The target was MoaE, a molybdenum cofactor biosynthesis protein from Actinomycetes. The site combined a stretch near its N-terminus with neighboring strands, loops and helical surfaces.

Target sequence: MVPSTKGGSGIVDEPLEEQTADASAEAAKNDPIAAPGHRSATWAVQHRGLNDRSDASVARAGVSSEAISMEELARQVTGDTAGAIITFCGQVRDHDDARSVTSIDYEAHPDADAVVQQIAHDVAQGSGAFKVAVVHRVGHLEVGEIALGAAVSAAHRQAAFGTLERLIEEIKLNLPVWKRQEFSDGSHEWTGSA

Starting sequence of the 80-residue minibinder: GKKRLYLRLHADENTVDEEILKLLEEKGLENPPTFPFDVKGMSDDEIEKLINKKIKEVVKEYKKYGVRIKSYPYQITNLN

A model of the two together, with the target as the first chain:
């Protein structure tokens, strides 16, 4: 059983960064969720009815308890016709606002693996990229360890950049993963995902 | 598209010892519900009411065993 956060008590909690309910009404309103629905709908509208671009294949998508290898992710999306490969590395930072962070534990809903796979598939569809790969780390991470890794290959950099941006945005908005931040003063907090 | 609510609840470890953990396990309560709730077509107000209802139900159930819930983060997933 994971201990409760220092900032949280009872059923009311006040997260510092990511939306978690301190009151369920407030959490629903304060989530940039007005944004996730809008971003997802906007992305779908741009691709609705017209498909000017080919679909990328998903080389890797999911969650993993093992350390992420950015070299392996890049290798998984390479190909002889790929003129561009771009990667994203989301690392654990040493602070959050004014508080020093010593470590983070990521906890994933059992569905998280399938959610990452669905997101990668949806982003790859009509992207114009060749391959995408994305993995979110779960478990205990020290500062500097990689929490989220992604790679995209394409013929040219514009499709690679665009696809990667959408992939990371959709992951951050939709992934059912929670983090427990350990602070240097010995306190901790549970917050929403990545 | 799919719209799902994922709710995670964490107990105050100070209210849970080894004996209580065993009792919770026997009752199938060692892990609070983690299955997604389908919220497609629900307004923000309706989702808020659902979250509050589910939190209250779980808090009430665990209170029977002296277990206090200290945090209840959630995530809404909206996929095509």
């Amino acid at each position: 059983m994971v201990p409760s956060t220092k900032g949280g008590s009872g059923i009311v909690d006040e997260p510092l960064e990511e939306q978690t309910a301190d009151a369920s009404a407030e959490a629903a309103k304060n989530d940039p969720i007005a944004a996730p629905g809008h971003r997802s709908a906007t992305w779908a509208v741009q691709h609705r009815g017209l498909n000017d671009r080919s679909d990328a294949s998903v080389a890797r998508a999911g969650v993993s308890s093992e350390a992420i290898s950015m070299e392996e992710l890049a290798r998984q999306v390479t190909g002889d016709t790929a003129g561009a490969i771009i990667t994203f590395c989301g690392q654990v930072r040493d602070h959050d606002d004014a508080r020093s962070v010593t470590s983070i534990d990521y906890e994933a809903h059992p569905d998280a693996d399938a959610v990452v796979q669905q997101i990668a598939h949806d982003v790859a569809q009509g992207s114009g990229a060749f391959k995408v790969a994305v993995v979110h780390r779960v478990g205990h991470l020290e500062v500097g360890e990689i929490a989220l890794g992604a790679a995209v290959s394409a013929a040219h950099r514009q499709a690679a950049f665009g696809t990667l941006e959408r992939l990371i945005e959709e992951i951050k908005l939709n992934l059912p993963v929670w983090k427990r931040q350990e602070f240097s003063d010995g306190s901790h907090e549970w917050t929403g995902s990545a | 598209g799919k719209k799902r609510l994922y709710l995670r609840l964490h107990a105050d470890e100070n209210t849970v010892d080894e004996e209580i953990l065993k009792l919770l396990e026997e009752k199938g309560l060692e892990n609070p519900p983690t299955f997604p709730f389908d919220v497609k077509g629900m307004s923000d107000d309706e989702i808020e009411k659902l979250i509050n209802k589910k939190i209250k139900e779980v808090v009430k159930e665990y209170k029977k065993y002296g277990v206090r819930i200290k945090s209840y983060p959630y995530q809404i997933t909206n996929l095509n």

All structures and binding outcomes here came from computer prediction, not from measurement.

At the start, the binder's first strand placed Tyr6, Arg8 and His10 against a target patch that included Glu107, His109, Asp111 and Trp178. Its third strand ran past the target's Leu173 to Pro176 and ended with Leu79 against a target helix. Each variant was compared with the parent sequence, meaning the best design up to that point.

## Variant 1

The binder mutations Q75S and L79V were predicted to weaken binding. In the parent, Gln75 hydrogen-bonded to the backbone of the target's Leu173, while Leu79 rested on the target's Gln118, Ile119 and Asn174. Both replacements were shorter and may have fallen short of those partners, but the variant had no reliable placement on the target to inspect.

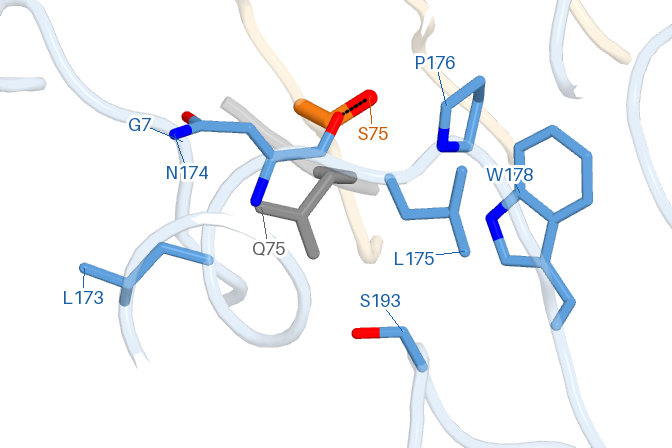
Q75S near the target's Leu173, Asn174 and Pro176, with the old side chain in gray, the new one in orange and target residues in blue. Dashes in these pictures mark polar contacts in a single prediction; a bond that most other predictions lack is treated as absent in the text.

## Variant 2

With N52Y and Y72R, predicted affinity decreased. The binder's Asn52, in its second helix, had no consistent target partner, but its Tyr72 lay against the target's Ile11. A charged arginine may have suited that hydrophobic neighbor poorly, although the binding mode became uncertain and either mutation could have been responsible.

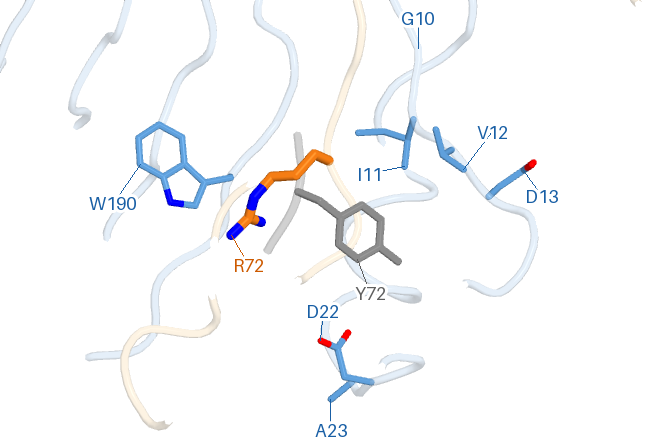
Y72R beside the target's Gly10, Ile11 and Val12.

## Variant 3

E13M with L79I was inferior by the score. The binder's Glu13 sat in a loop without lasting target contact. Isoleucine kept position 79 hydrophobic, but it branches closer to the backbone than leucine and may have fitted less well against the target's Gln118 and Ile119. No dependable complex emerged to check this.

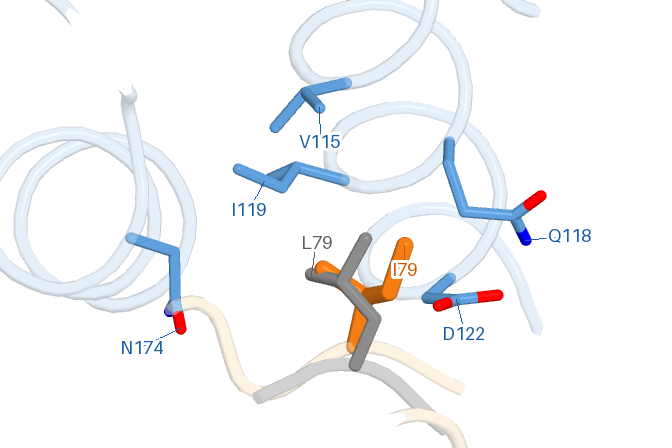
L79I, overlaid on the parent's pose, near the target's Gln118, Ile119 and Asn174.

## Variant 4

The pair I51Y and Y74Q was computed to be unfavorable. The binder's Ile51 made no steady contact with the target, and its Tyr74 only grazed the target's Gln19 and Trp178. Such sparse contacts did not explain why the model could no longer place the binder with confidence.

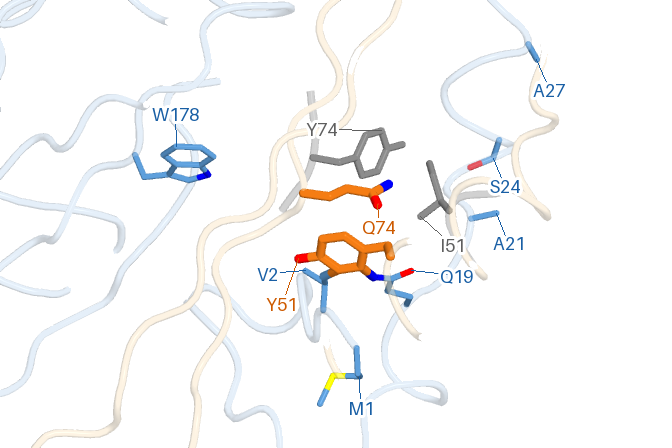
Y74Q and I51Y, with target residues including Gln19, Ala21 and Trp178.

## Variant 5

Q75W and I76F were predicted to be severely damaging. The binder's Gln75 had fitted against the target's Asn174, Leu175 and Pro176, while its Ile76 brushed the target's Leu173 and Asn174. Adjacent aromatic rings may have crowded this strand, and the glutamine's hydrogen bond may have been missed, but the resulting pose was too uncertain to say.

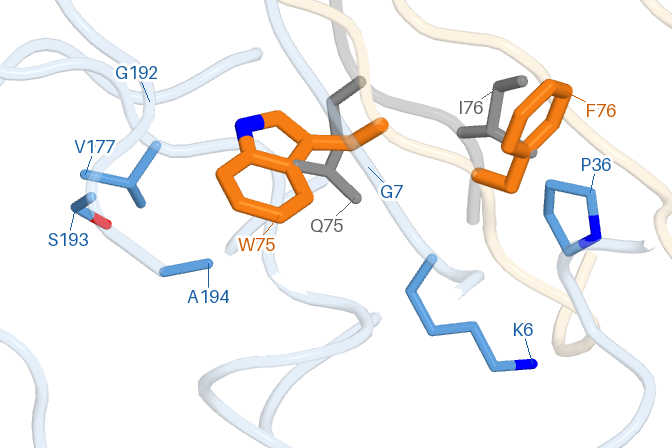
Q75W and I76F, with the target's Lys6, Gly7 and Val177 among the residues drawn.

## Variant 6

P36S increased predicted affinity. On the binder's second strand, Pro36 had lightly touched the target's His109 and Asp111, and serine lightly touched only His109. The binder shifted, however, bringing its Arg4 into a salt bridge with the target's Asp111 and its His10 onto the target's Trp178, while some hydrogen bonds disappeared. Removing proline's rigid ring may have let the strand settle differently. This variant became the parent sequence.

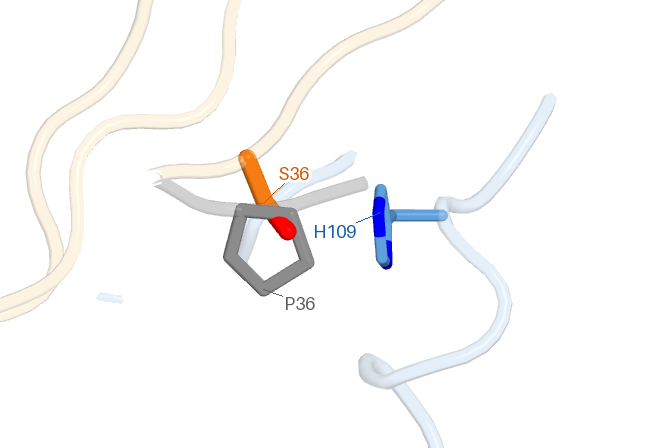
P36S beside the target's His109, with the old binder overlaid on the new pose.

## Variant 7

On its own, T34D was computed to be unfavorable. Thr34, also on the binder's second strand, had skimmed the target's His109, whereas aspartate packed against both His109 and Pro110. As the pose moved, the binder's Arg4 and Tyr6 lost their polar bonds to the target's Asp111, and other hydrogen bonds formed. More contact at the mutated position did not ensure a better prediction overall.

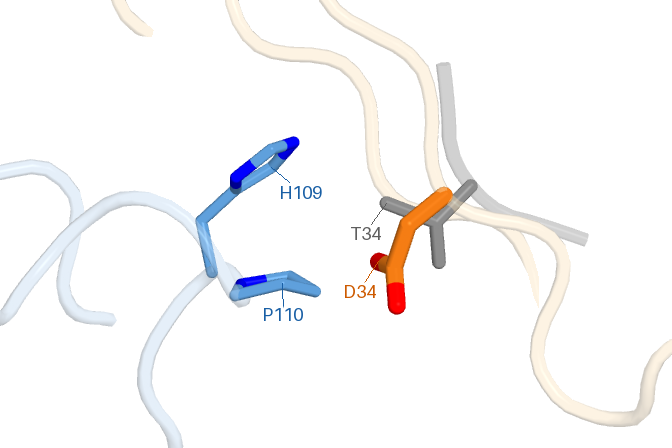
T34D against the target's His109 and Pro110, with the old binder overlaid on the new pose.

## Variant 8

Predicted affinity decreased with R8H and E48R. The binder's Arg8 had formed a salt bridge with the target's Glu107 while lying against the target's Trp178. Histidine, shorter and mostly neutral, touched both but lost the bridge. The binder's position 48, previously free of steady contacts, gained a salt bridge to the target's Asp31 in a shifted pose, which apparently did not compensate.

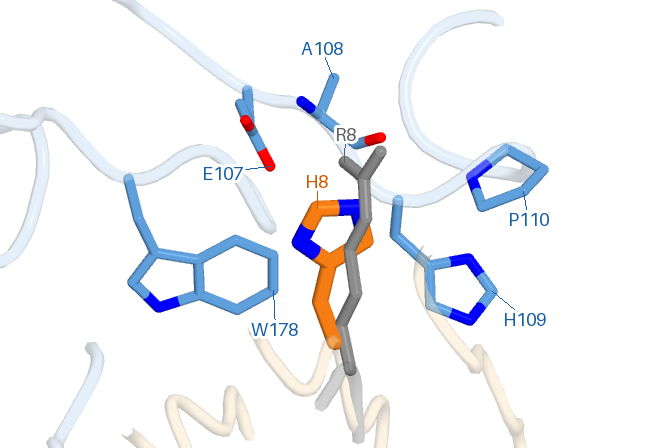
R8H near the target's Glu107, Ala108 and Trp178, with the old binder overlaid on the new pose.

## Variant 9

R8W combined with R68H was predicted to weaken binding. Tryptophan at the binder's position 8 kept contact with the target's Trp178 but gave up Glu107, and the pose shifted. The binder's loop position 68 had no steady target partner before or after, making the missing salt bridge the more plausible cause.

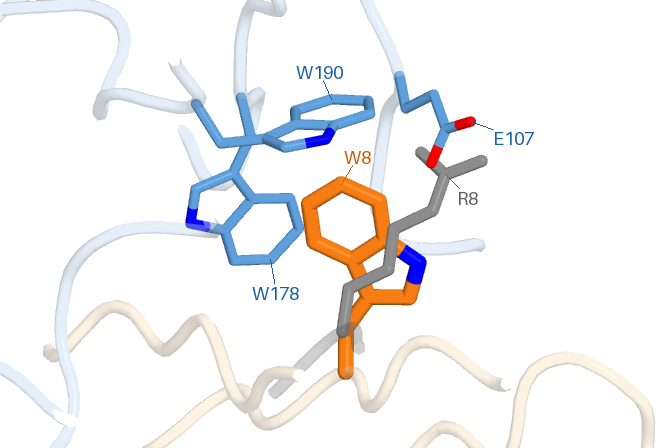
R8W with the target's Glu107, Trp178 and Trp190.

## Variant 10

P73N and T77V were far inferior by the score. The binder's Pro73 had packed against the target's Trp178 and Thr191, and its Thr77 had touched the target's Val115 and hydrogen-bonded to the backbone of Asn174. Asparagine put a polar group beside an aromatic ring, while valine removed a hydroxyl. Either could have mattered, and no trustworthy pose remained.

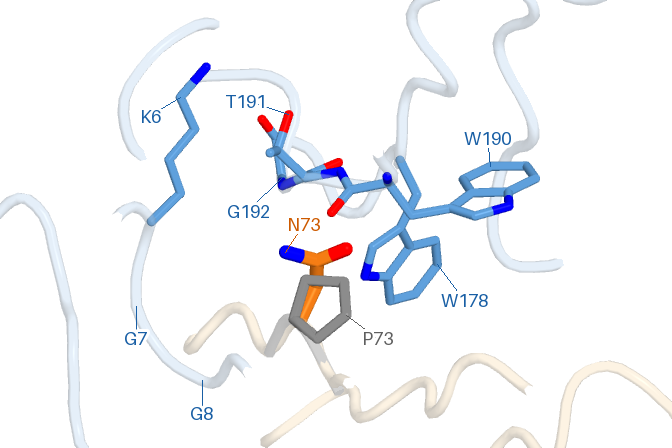
P73N, overlaid on the parent's pose, near the target's Trp178, Trp190 and Thr191.

## Variant 11

T34D together with P73L was predicted to strengthen binding greatly. The binder's Asp34 again packed against the target's His109 and Pro110. Where Pro73 had met the target's Trp178 and Thr191, Leu73 reached Ser9, Trp178 and Trp190. In the shifted pose, the binder's Arg8 gained a hydrogen bond to the backbone of the target's Ala108, and its His10 regained one to the target's Glu107.

Because T34D alone had been unfavorable on the same parent, adding leucine made the difference, probably by covering the target's tryptophans with a larger hydrophobic side chain. Whether leucine needed Asp34 was not tested. Both mutations were carried forward.

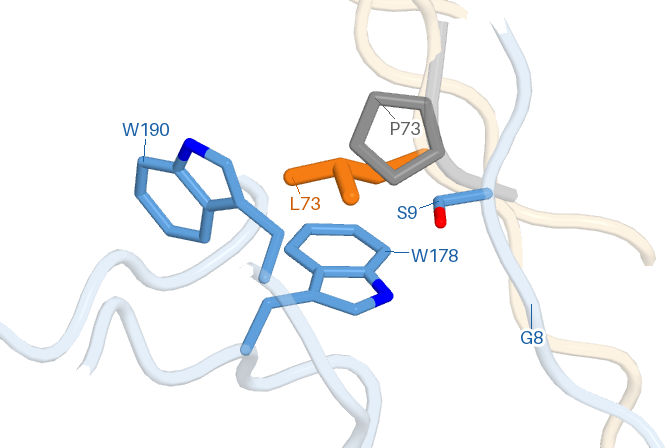
P73L against the target's Ser9, Trp178 and Trp190, with the old binder overlaid on the new pose.

## Variant 12

R8Y and D45Y caused a large decrease in predicted affinity. The binder's Tyr8 hydrogen-bonded to the target's Glu107 and touched Trp178, but it lacked arginine's salt bridge and bond to the target's Ala108 backbone. The pose moved, while the binder's position 45 still made no steady contact. As with histidine and tryptophan, a ring seemed a poor substitute for a long, positive side chain.

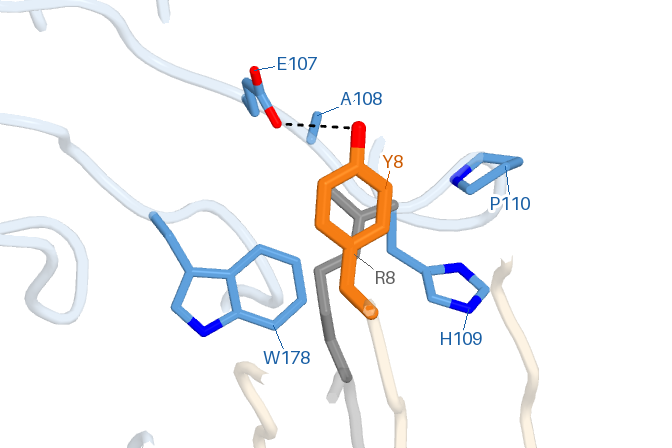
R8Y near the target's Glu107, Ala108 and Trp178.

## Variant 13

The single mutation L79Q was computed to be strongly unfavorable. The binder's Leu79 had covered the target's Gln118, Ile119 and Asn174, whereas glutamine retained only Asn174. The binder also shifted, and its Gln75 lost the hydrogen bond to the target's Leu173. This suggested that leucine anchored the strand's end through hydrophobic packing, with shape perhaps mattering too, given the earlier valine and isoleucine variants.

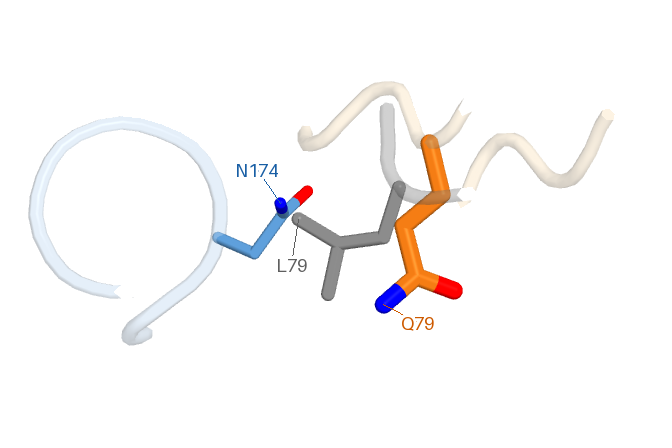
L79Q beside the target's Asn174, with the old binder overlaid on the new pose.

## Variant 14

Y6H with I76V was predicted to be advantageous. The binder's Tyr6 had packed against the target's His109, Asp111, Val115 and Pro176. The smaller histidine gave up Val115 but hydrogen-bonded to Asp111, and the binder's Thr77 picked up Val115. The binder's Val76 preserved isoleucine's backbone pairing with the target's Lys6. The added hydrogen bond was a plausible benefit, though neither mutation was tested alone. Both entered the parent sequence.

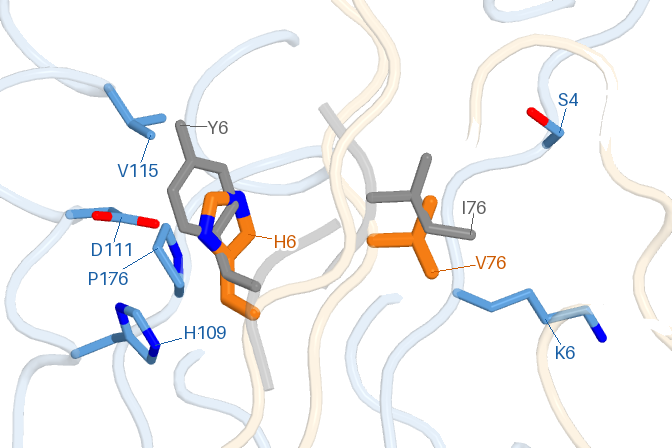
Y6H and I76V with the target's Lys6, His109, Asp111 and Pro176.

## Variant 15

S71L and V76K were predicted to weaken binding sharply. The binder's Ser71 had rested on the target's Ile11, and its Val76 had paired with the backbone of the target's Lys6. Leucine may have been too bulky, or lysine may have supported the strand less well than valine. Without a credible pose, the cause stayed open.

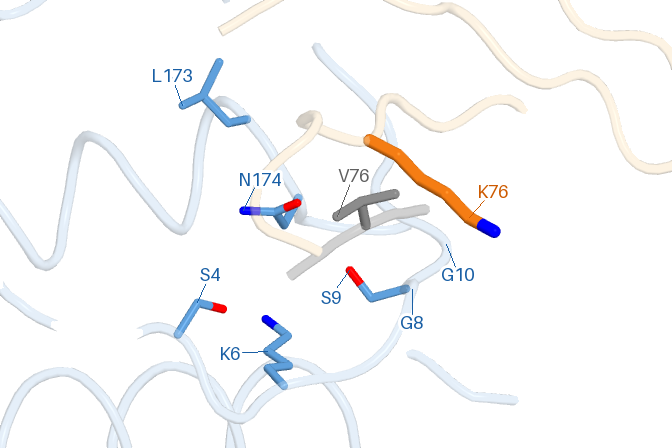
V76K near the target's Lys6, Gly8 and Asn174.

## The design and its target

The best design overall was variant 14, carrying Y6H, T34D, P36S, P73L and I76V. It was far superior to the start by the score, and its interface was predicted with confidence.

Final sequence: GKKRLHLRLHADENTVDEEILKLLEEKGLENPPDFSFDVKGMSDDEIEKLINKKIKEVVKEYKKYGVRIKSYLYQVTNLN

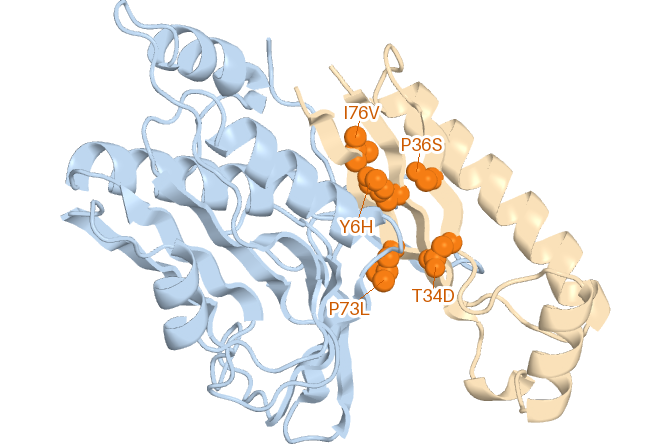
The whole final complex, with the target in pale blue, the binder in pale orange and side chains that differ from the start as orange spheres.

The predictions favored a binder strand that paired its backbone, from Lys70 to Val76, with the target's Lys6 to Val12. Hydrophobic side chains supported it, with leucine at 73 against the target's Trp178 and Trp190, and leucine at 79 against the target's Gln118 and Ile119. Between them, the binder's Gln75 hydrogen-bonded to the target's backbone.

At the target's acidic patch, the favored arrangement had the binder's Arg8 and His10 facing Glu107, and its His6 and Ser36 hydrogen-bonding to Asp111. Serine was preferred over proline at 36, while Asp34 was favorable only alongside Leu73.

The clearest change to avoid was polar glutamine at binder position 79. With less certainty, because the mutations came in pairs, the predictions also argued against rings at 8, replacing Gln75, asparagine at 73, and bulky or charged side chains at 76.